The target was the divalent-cation tolerance protein CutA from Alphaproteobacteria.

Target sequence: MSMTAILTNCPDEAAADAIAEGLILARLAACANRYAPIRSLYHWQGTVAQESEVPLLLKTRPELADRAEAEIRRLHPYDCPPILRIAMEANADFLDWIRAETSG

Starting nanobody (VHH) binder, numbered sequentially along the chain: EVQLLESGGGEVQPGGSLRLSCAASGFLVSTNTMHWYRQAPGKQREWVSTIRSDGSIIYASSVKGRFTISRDNAKNTLYLQMSSLRAEDTAVYYCAKNPEGFGFSLRHAYWGQGTLVTVKP

Here is the predicted structure of the unmutated complex.
Amino acid sequence: MSMTAILTNCPDEAAADAIAEGLILARLAACANRYAPIRSLYHWQGTVAQESEVPLLLKTRPELADRAEAEIRRLHPYDCPPILRIAMEANADFLDWIRAETSG
Amino acid sequence: EVQLLESGGGEVQPGGSLRLSCAASGFLVSTNTMHWYRQAPGKQREWVSTIRSDGSIIYASSVKGRFTISRDNAKNTLYLQMSSLRAEDTAVYYCAKNPEGFGFSLRHAYWGQGTLVTVKP
């Protein structure tokens, strides 16, 4: 038994909280972790851009990953948000809890 | 040239209502993701609501049930209908358009000048 974590960067805490609430209430994720703001660096039109973003980690069953991604995209303010999937192992009782909380 | 021009701000009593407008030029609101943001004195700019090109609408928890985002594609205008206003809603409100191309960030979004909303004590 395994789990999938989904990581997406959000423009601010309010956007991250709205996405987290949407996924939890729909039981598309068992829990959501909103982290402190980070500094993002990337190339943009020939220069290196910087910004502050808020990472959001959602934990769910692997079989819900496609549905969770679709809902994150619907709620996300970015047009092409990064929605990264991370396959994970965890302690069995935590995996059981994730399955129980995403079965409604 | 992309331009966004907000209007409709003003002073209002608690519990009151206002409708903000954002007249857009240089692009079509119907085919772009559009946002409202606000910035209270001394605070960082805060996301309020988004309407995506496909019509999907999202609200920040603090305004859900009180604010309504909408657009009039014929007038190329974005709206924010605000009701049940509270002192905490006092802020400069900004209209924003996502950047051109692959939009994985709002760093390069287009922003209006803002319109001030003051909810009296």

All structures described here, and all gains, losses and ties, were computed rather than measured.

## Candidate 1: p.Arg52Pro

The binder's Arg52, in CDR2, hydrogen-bonded to the backbone of target His76 and Tyr78. With proline there, predicted affinity fell far below that of the starting design, which remained the reference (the best design so far). No reliable bound structure emerged. Proline cannot donate hydrogen bonds and restricts the backbone, and either could explain the loss.

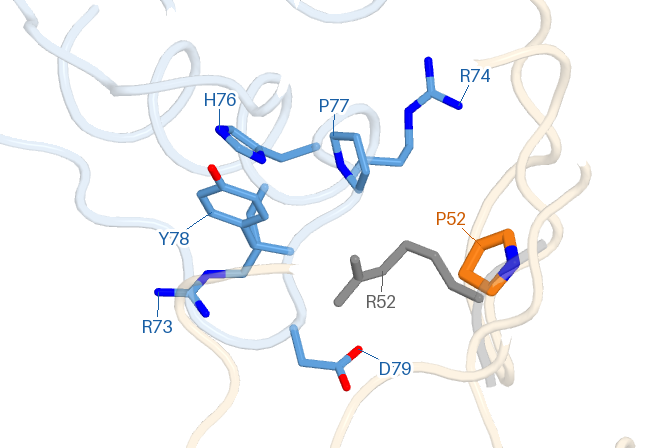
The p.Arg52Pro edit, with the old side chain gray, the new one orange, and target residues including His76 and Tyr78 blue. Only one of the repeated predictions is pictured each time, with dashes for its possible hydrogen bonds; the text follows the consensus of the predictions, so the two can differ.

## Candidate 2: p.His108Tyr

In CDR3, His108 hydrogen-bonded to target Tyr42 and lay against Trp44. Carrying tyrosine instead, the binder roughly matched the reference in predicted affinity, and the edit was dropped. Tyr108 contacted target Trp44 and Ala49 without the hydrogen bond, so added packing may have offset the lost polar contact.

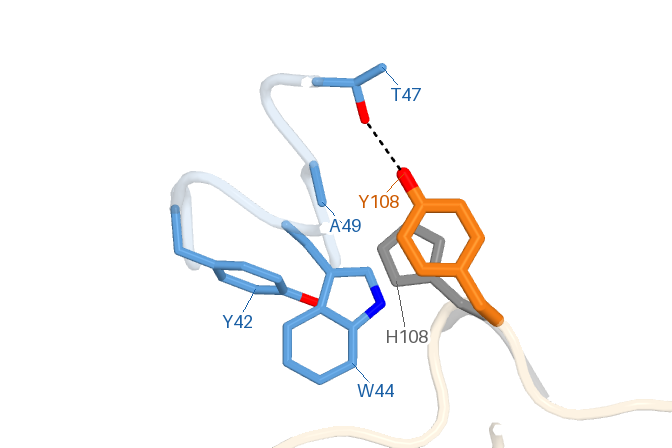
The p.His108Tyr edit beside target Tyr42, Trp44 and Ala49.

## Candidate 3: p.Phe104Ile

Phe104 of CDR3 rested against target Tyr42 and Trp44. Modelled binding after the change to isoleucine was essentially unchanged, and the reference stood. Ile104 kept those partners and reached target Cys80, while binder Lys64 gained a salt bridge to target Glu21. A nonaromatic hydrophobic side chain apparently sufficed.

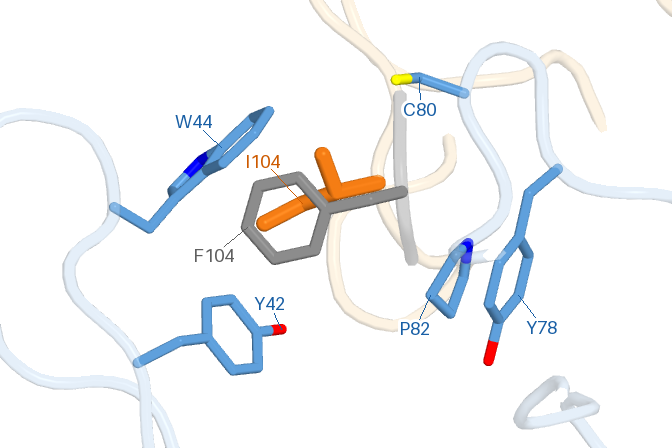
The p.Phe104Ile edit with target Tyr42, Trp44 and Cys80.

## Candidate 4: p.Ser105Val

Ser105 in CDR3 hydrogen-bonded to target Tyr42 and Glu51. The affinity estimate for valine showed no real departure from the reference, so serine stayed. Lacking a hydroxyl, Val105 simply packed against target Tyr42, suggesting that nonpolar contact could substitute for those bonds.

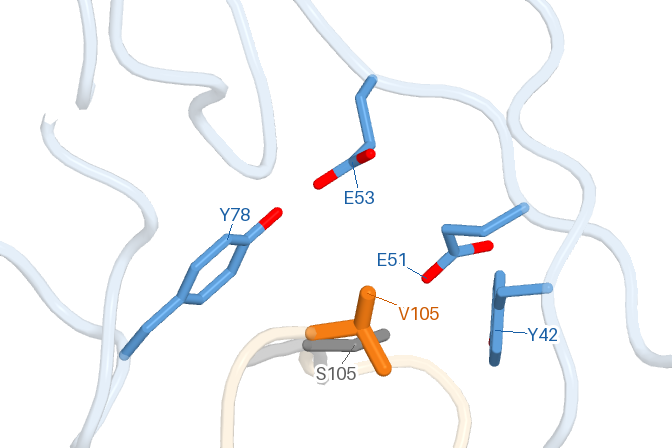
The p.Ser105Val edit near target Tyr42 and Glu51.

## Candidate 5: p.Ile58Lys

Ile58 of CDR2 sat against target Leu75. For the lysine variant, predicted affinity declined steeply, and the edit was discarded. The binder could not be placed with confidence. Plausibly, a charged group was costly to strip of water beside a hydrophobic leucine.

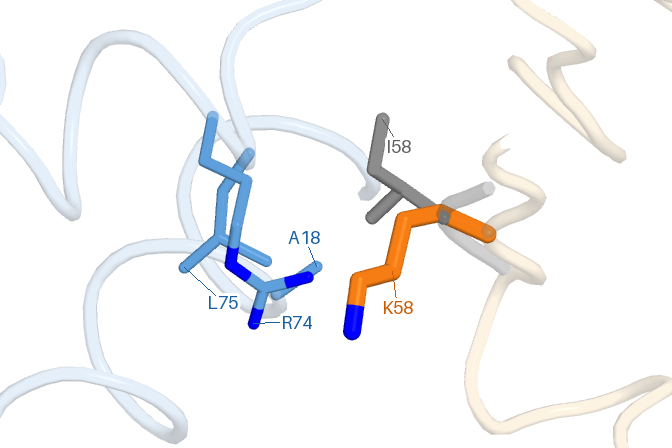
The p.Ile58Lys edit with target Ala18, Arg74 and Leu75.

## Candidate 6: p.Arg107Thr

Arg107 in CDR3 hydrogen-bonded to the backbone of target Gln50 and leaned on Glu51. With threonine, the modelled interaction was about as strong as that of the reference, which was retained. Thr107 both touched and hydrogen-bonded to target Glu51. Elsewhere, binder Trp47 reached target Pro77 and binder Arg52 lost its bond to target Tyr78, so gains and losses may have cancelled.

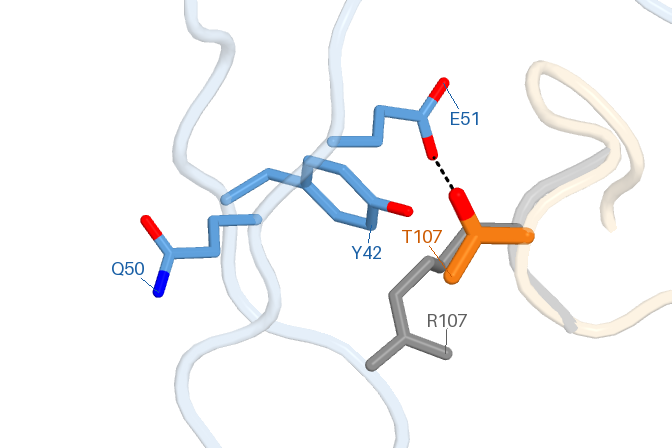
The p.Arg107Thr edit beside target Gln50 and Glu51.

## Candidate 7: p.His35Phe/p.Ser105Gly

His35 of CDR1 contacted target Pro77, while binder Ser105 hydrogen-bonded to target Tyr42 and Glu51. Predicted binding after the paired edits was greatly reduced, and neither was kept. There was no trustworthy complex to inspect. Phenylalanine might have crowded target Pro77, or glycine might have loosened CDR3, but their effects could not be separated.

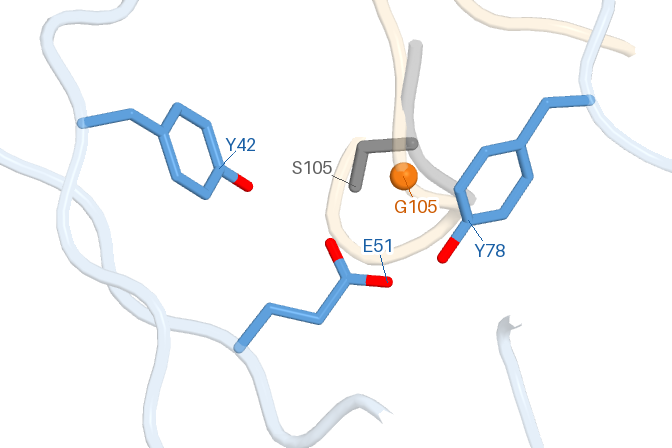
The p.Ser105Gly edit with target Tyr42, Glu51 and Tyr78.

## Candidate 8: p.Thr33His/p.Phe104Gln

Thr33 in CDR1 hydrogen-bonded to target Asp79, and binder Phe104 met target Tyr42 and Trp44. The affinity estimate showed a large decline from the reference, which stood. The bound arrangement was uncertain. Histidine may have fitted poorly where the smaller threonine sat, and polar glutamine may have suited the aromatic patch less than phenylalanine or isoleucine did.

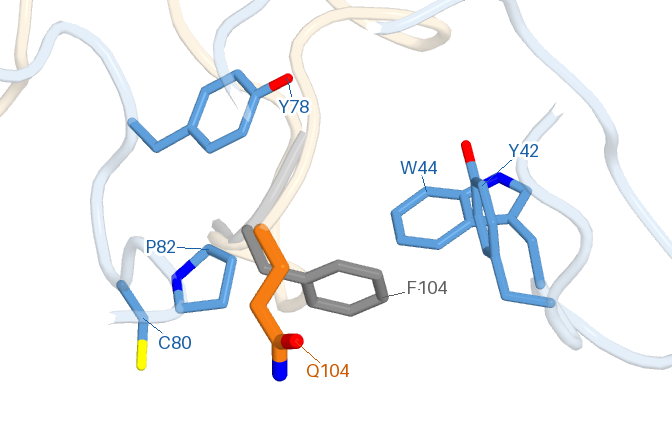
The p.Phe104Gln edit near target Tyr42 and Trp44.

## Candidate 9: p.Asn98Leu

Asn98 of CDR3 lay against target Asp79, hydrogen-bonding to it and to the Pro77 backbone. For the leucine variant, predicted affinity declined, so asparagine stayed. Leu98 preserved only the packing, and binder Phe104 lost contact with target Trp44. Since leucine is similar in size, the missing amide was the likely cause.

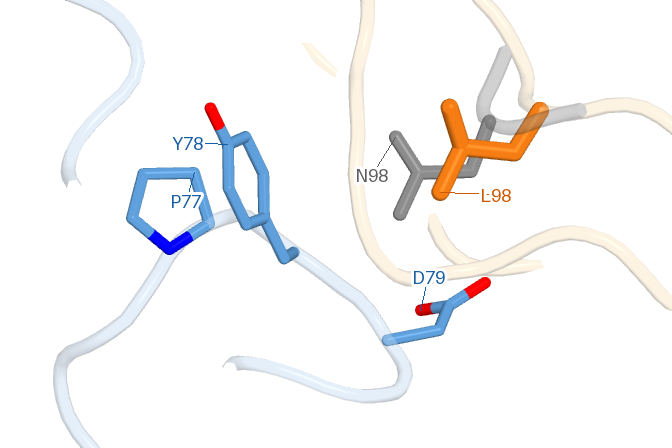
The p.Asn98Leu edit with target Pro77, Tyr78 and Asp79.

## Candidate 10: p.Arg52Lys

Lysine replaced binder Arg52, which bonded to the backbone of target His76 and Tyr78. Carrying this edit, the binder formed a stronger predicted interaction and became the reference. Lys52 hydrogen-bonded to the backbone of target Arg73 and His76. In CDR3, Phe102 took over target Tyr42 and Trp44 from binder Phe104, which moved to target Cys80. Unlike proline, lysine remained a charged donor, and its compact tip may have fitted the backbone carbonyls better than arginine's.

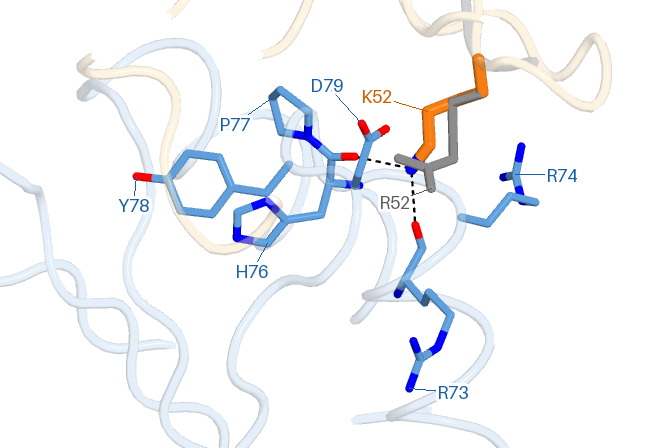
The p.Arg52Lys edit beside target Arg73, His76 and Tyr78.

## Candidate 11: p.Glu100Asp

Glu100 in CDR3 only grazed target Trp44. Computed binding after shortening it to aspartate was about the same, and the edit was left out. Asp100 was equally peripheral. Binder Phe104 reclaimed target Tyr42 and Trp44 from binder Phe102, hinting that the loop had comparably favorable arrangements.

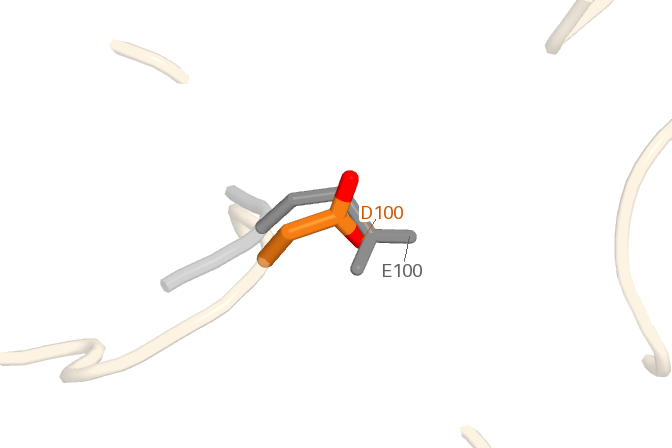
The p.Glu100Asp edit, with no target residue near enough to draw.

## Candidate 12: p.Ser53Pro

Ser53 of CDR2 had no consistent contact with the target. The affinity estimate for proline improved on the reference, and the edit was carried forward. Pro53 also lacked steady contact, but its neighbor Lys52 gained a hydrogen bond to the backbone of target Arg74. Proline's ring may have steadied the loop in a shape that presented the lysine well.

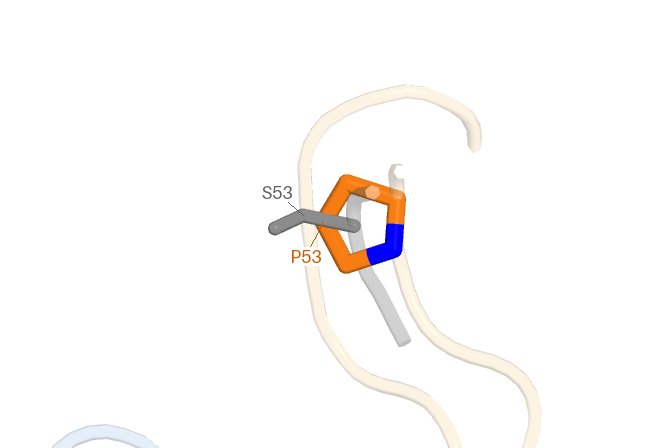
The p.Ser53Pro edit, with no target residue within drawing range.

## Candidate 13: p.Gly103Met/p.His108Tyr

Gly103 in CDR3 made backbone-to-backbone hydrogen bonds with target Asp79 and Cys80, while binder His108 now bonded to target Tyr42 and Trp44. For this variant, predicted affinity declined, and both edits were dropped. Met103 touched target Trp44 but lost the Asp79 bond, and binder Tyr108 only packed against target Trp44 and Ala49. Tyrosine alone had been neutral, which cast suspicion on methionine, although that comparison used an earlier reference.

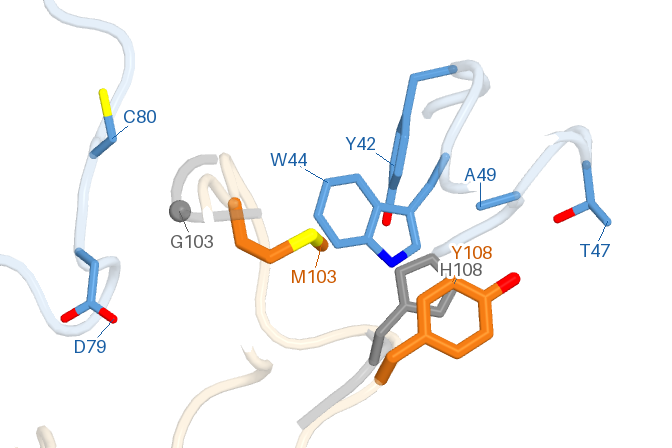
The p.Gly103Met/p.His108Tyr edits with target Tyr42, Trp44, Asp79 and Cys80.

## Candidate 14: p.Gly103Ser/p.Leu106Ile

Binder Gly103 paired with the backbone of target Asp79 and Cys80, and Leu106, also in CDR3, contacted target Pro11 and Tyr78. With both edits, the modelled interaction was stronger, making this the new reference. Ser103 and Ile106 kept the same partners. Binder Glu46 and Pro99 gained contact with target Ala14 and Trp44, respectively, and binder Phe102 shifted to target Cys80. The loop may have settled better, but neither edit could be credited alone.

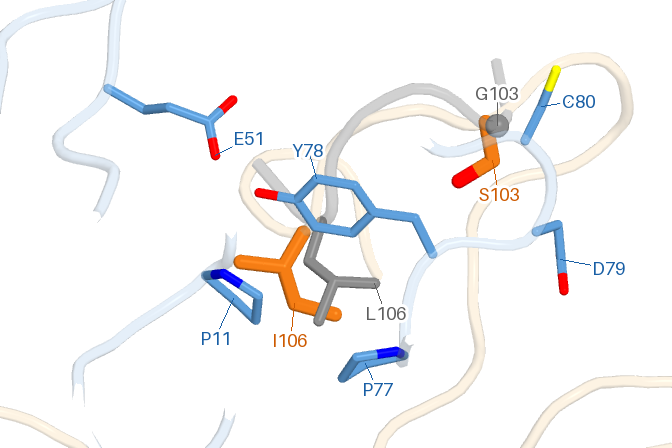
The p.Gly103Ser/p.Leu106Ile edits with target Pro11, Tyr78, Asp79 and Cys80.

## Candidate 15: p.Thr50Asp

Thr50 of CDR2 just brushed target Pro77. Predicted binding after the switch to aspartate was sharply reduced, so threonine stayed. Asp50 made only marginal contact with target His76 and Pro77, and binder Lys52 lost its bonds to target Arg73 and Arg74. The carboxylate may have been unfavorably buried or drawn the lysine away.

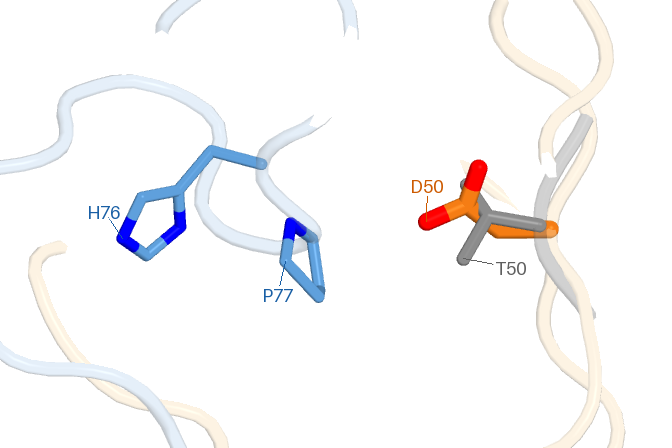
The p.Thr50Asp edit near target His76 and Pro77.

## Candidate 16: p.Ser103Lys

Binder Ser103 held target Asp79 and Cys80 through backbone hydrogen bonds. The affinity estimate for lysine was about level with the reference, which was kept. Lys103 preserved those bonds and added packing against the same residues. A long side chain thus seemed acceptable when the backbone pairing survived.

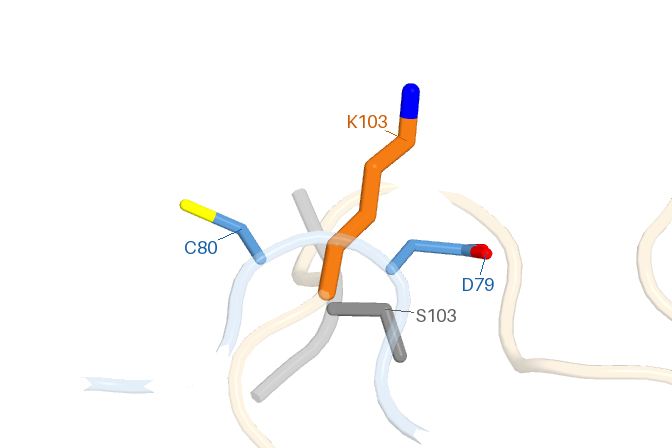
The p.Ser103Lys edit beside target Asp79 and Cys80.

## Candidate 17: p.Thr50Tyr/p.Arg107Trp

Binder Thr50 scarcely reached target Pro77, whereas binder Arg107 engaged target Gln50 and Glu51. For the doubly aromatic variant, predicted affinity fell far, and the reference stood. Tyr50 contacted target Leu75, His76 and Pro77, and binder Trp107 met target Pro11, Glu51 and Ser52, each forming hydrogen bonds too. However, binder Glu46, Trp47 and Lys52 lost their respective contacts with target Ala14, Pro77 and Arg74. Bulk at either edited site may have displaced the binder.

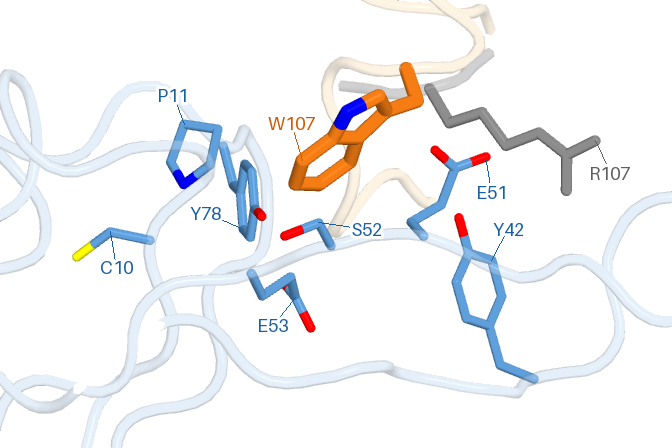
The p.Arg107Trp edit with target Pro11, Glu51 and Ser52.

## The final design and what CutA favors

Candidate 14 was best overall. It carried p.Arg52Lys/p.Ser53Pro/p.Gly103Ser/p.Leu106Ile and was predicted to bind far better than the start, through a confidently modelled interface.

Final sequence: EVQLLESGGGEVQPGGSLRLSCAASGFLVSTNTMHWYRQAPGKQREWVSTIKPDGSIIYASSVKGRFTISRDNAKNTLYLQMSSLRAEDTAVYYCAKNPEGFSFSIRHAYWGQGTLVTVKP

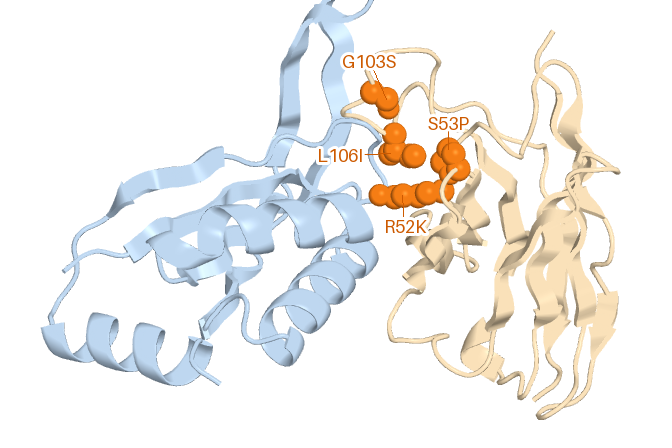
The final complex, with the target pale blue, the binder pale orange and side chains differing from the start as orange spheres.

The predictions favored a binder that gripped the target's Arg73 to Cys80 stretch with hydrogen bonds. On the binder, this meant lysine at 52 with proline beside it, an amide at 98, the retained Thr33, and intact backbone pairing at 103. Binder Ile58, Ile106, His35 and framework Trp47 supplied the surrounding packing. Around target Tyr42, Trp44 and Glu51, the predictions were more permissive, accepting either hydrophobic residue tried at binder position 104 and individual replacements at 105, 107 and 108.

They disfavored proline at binder position 52, lysine at 58, aspartate at 50 and leucine at 98. Larger residues at 33, 35 and 50, and methionine at 103, also warranted caution, though each appeared only alongside another edit.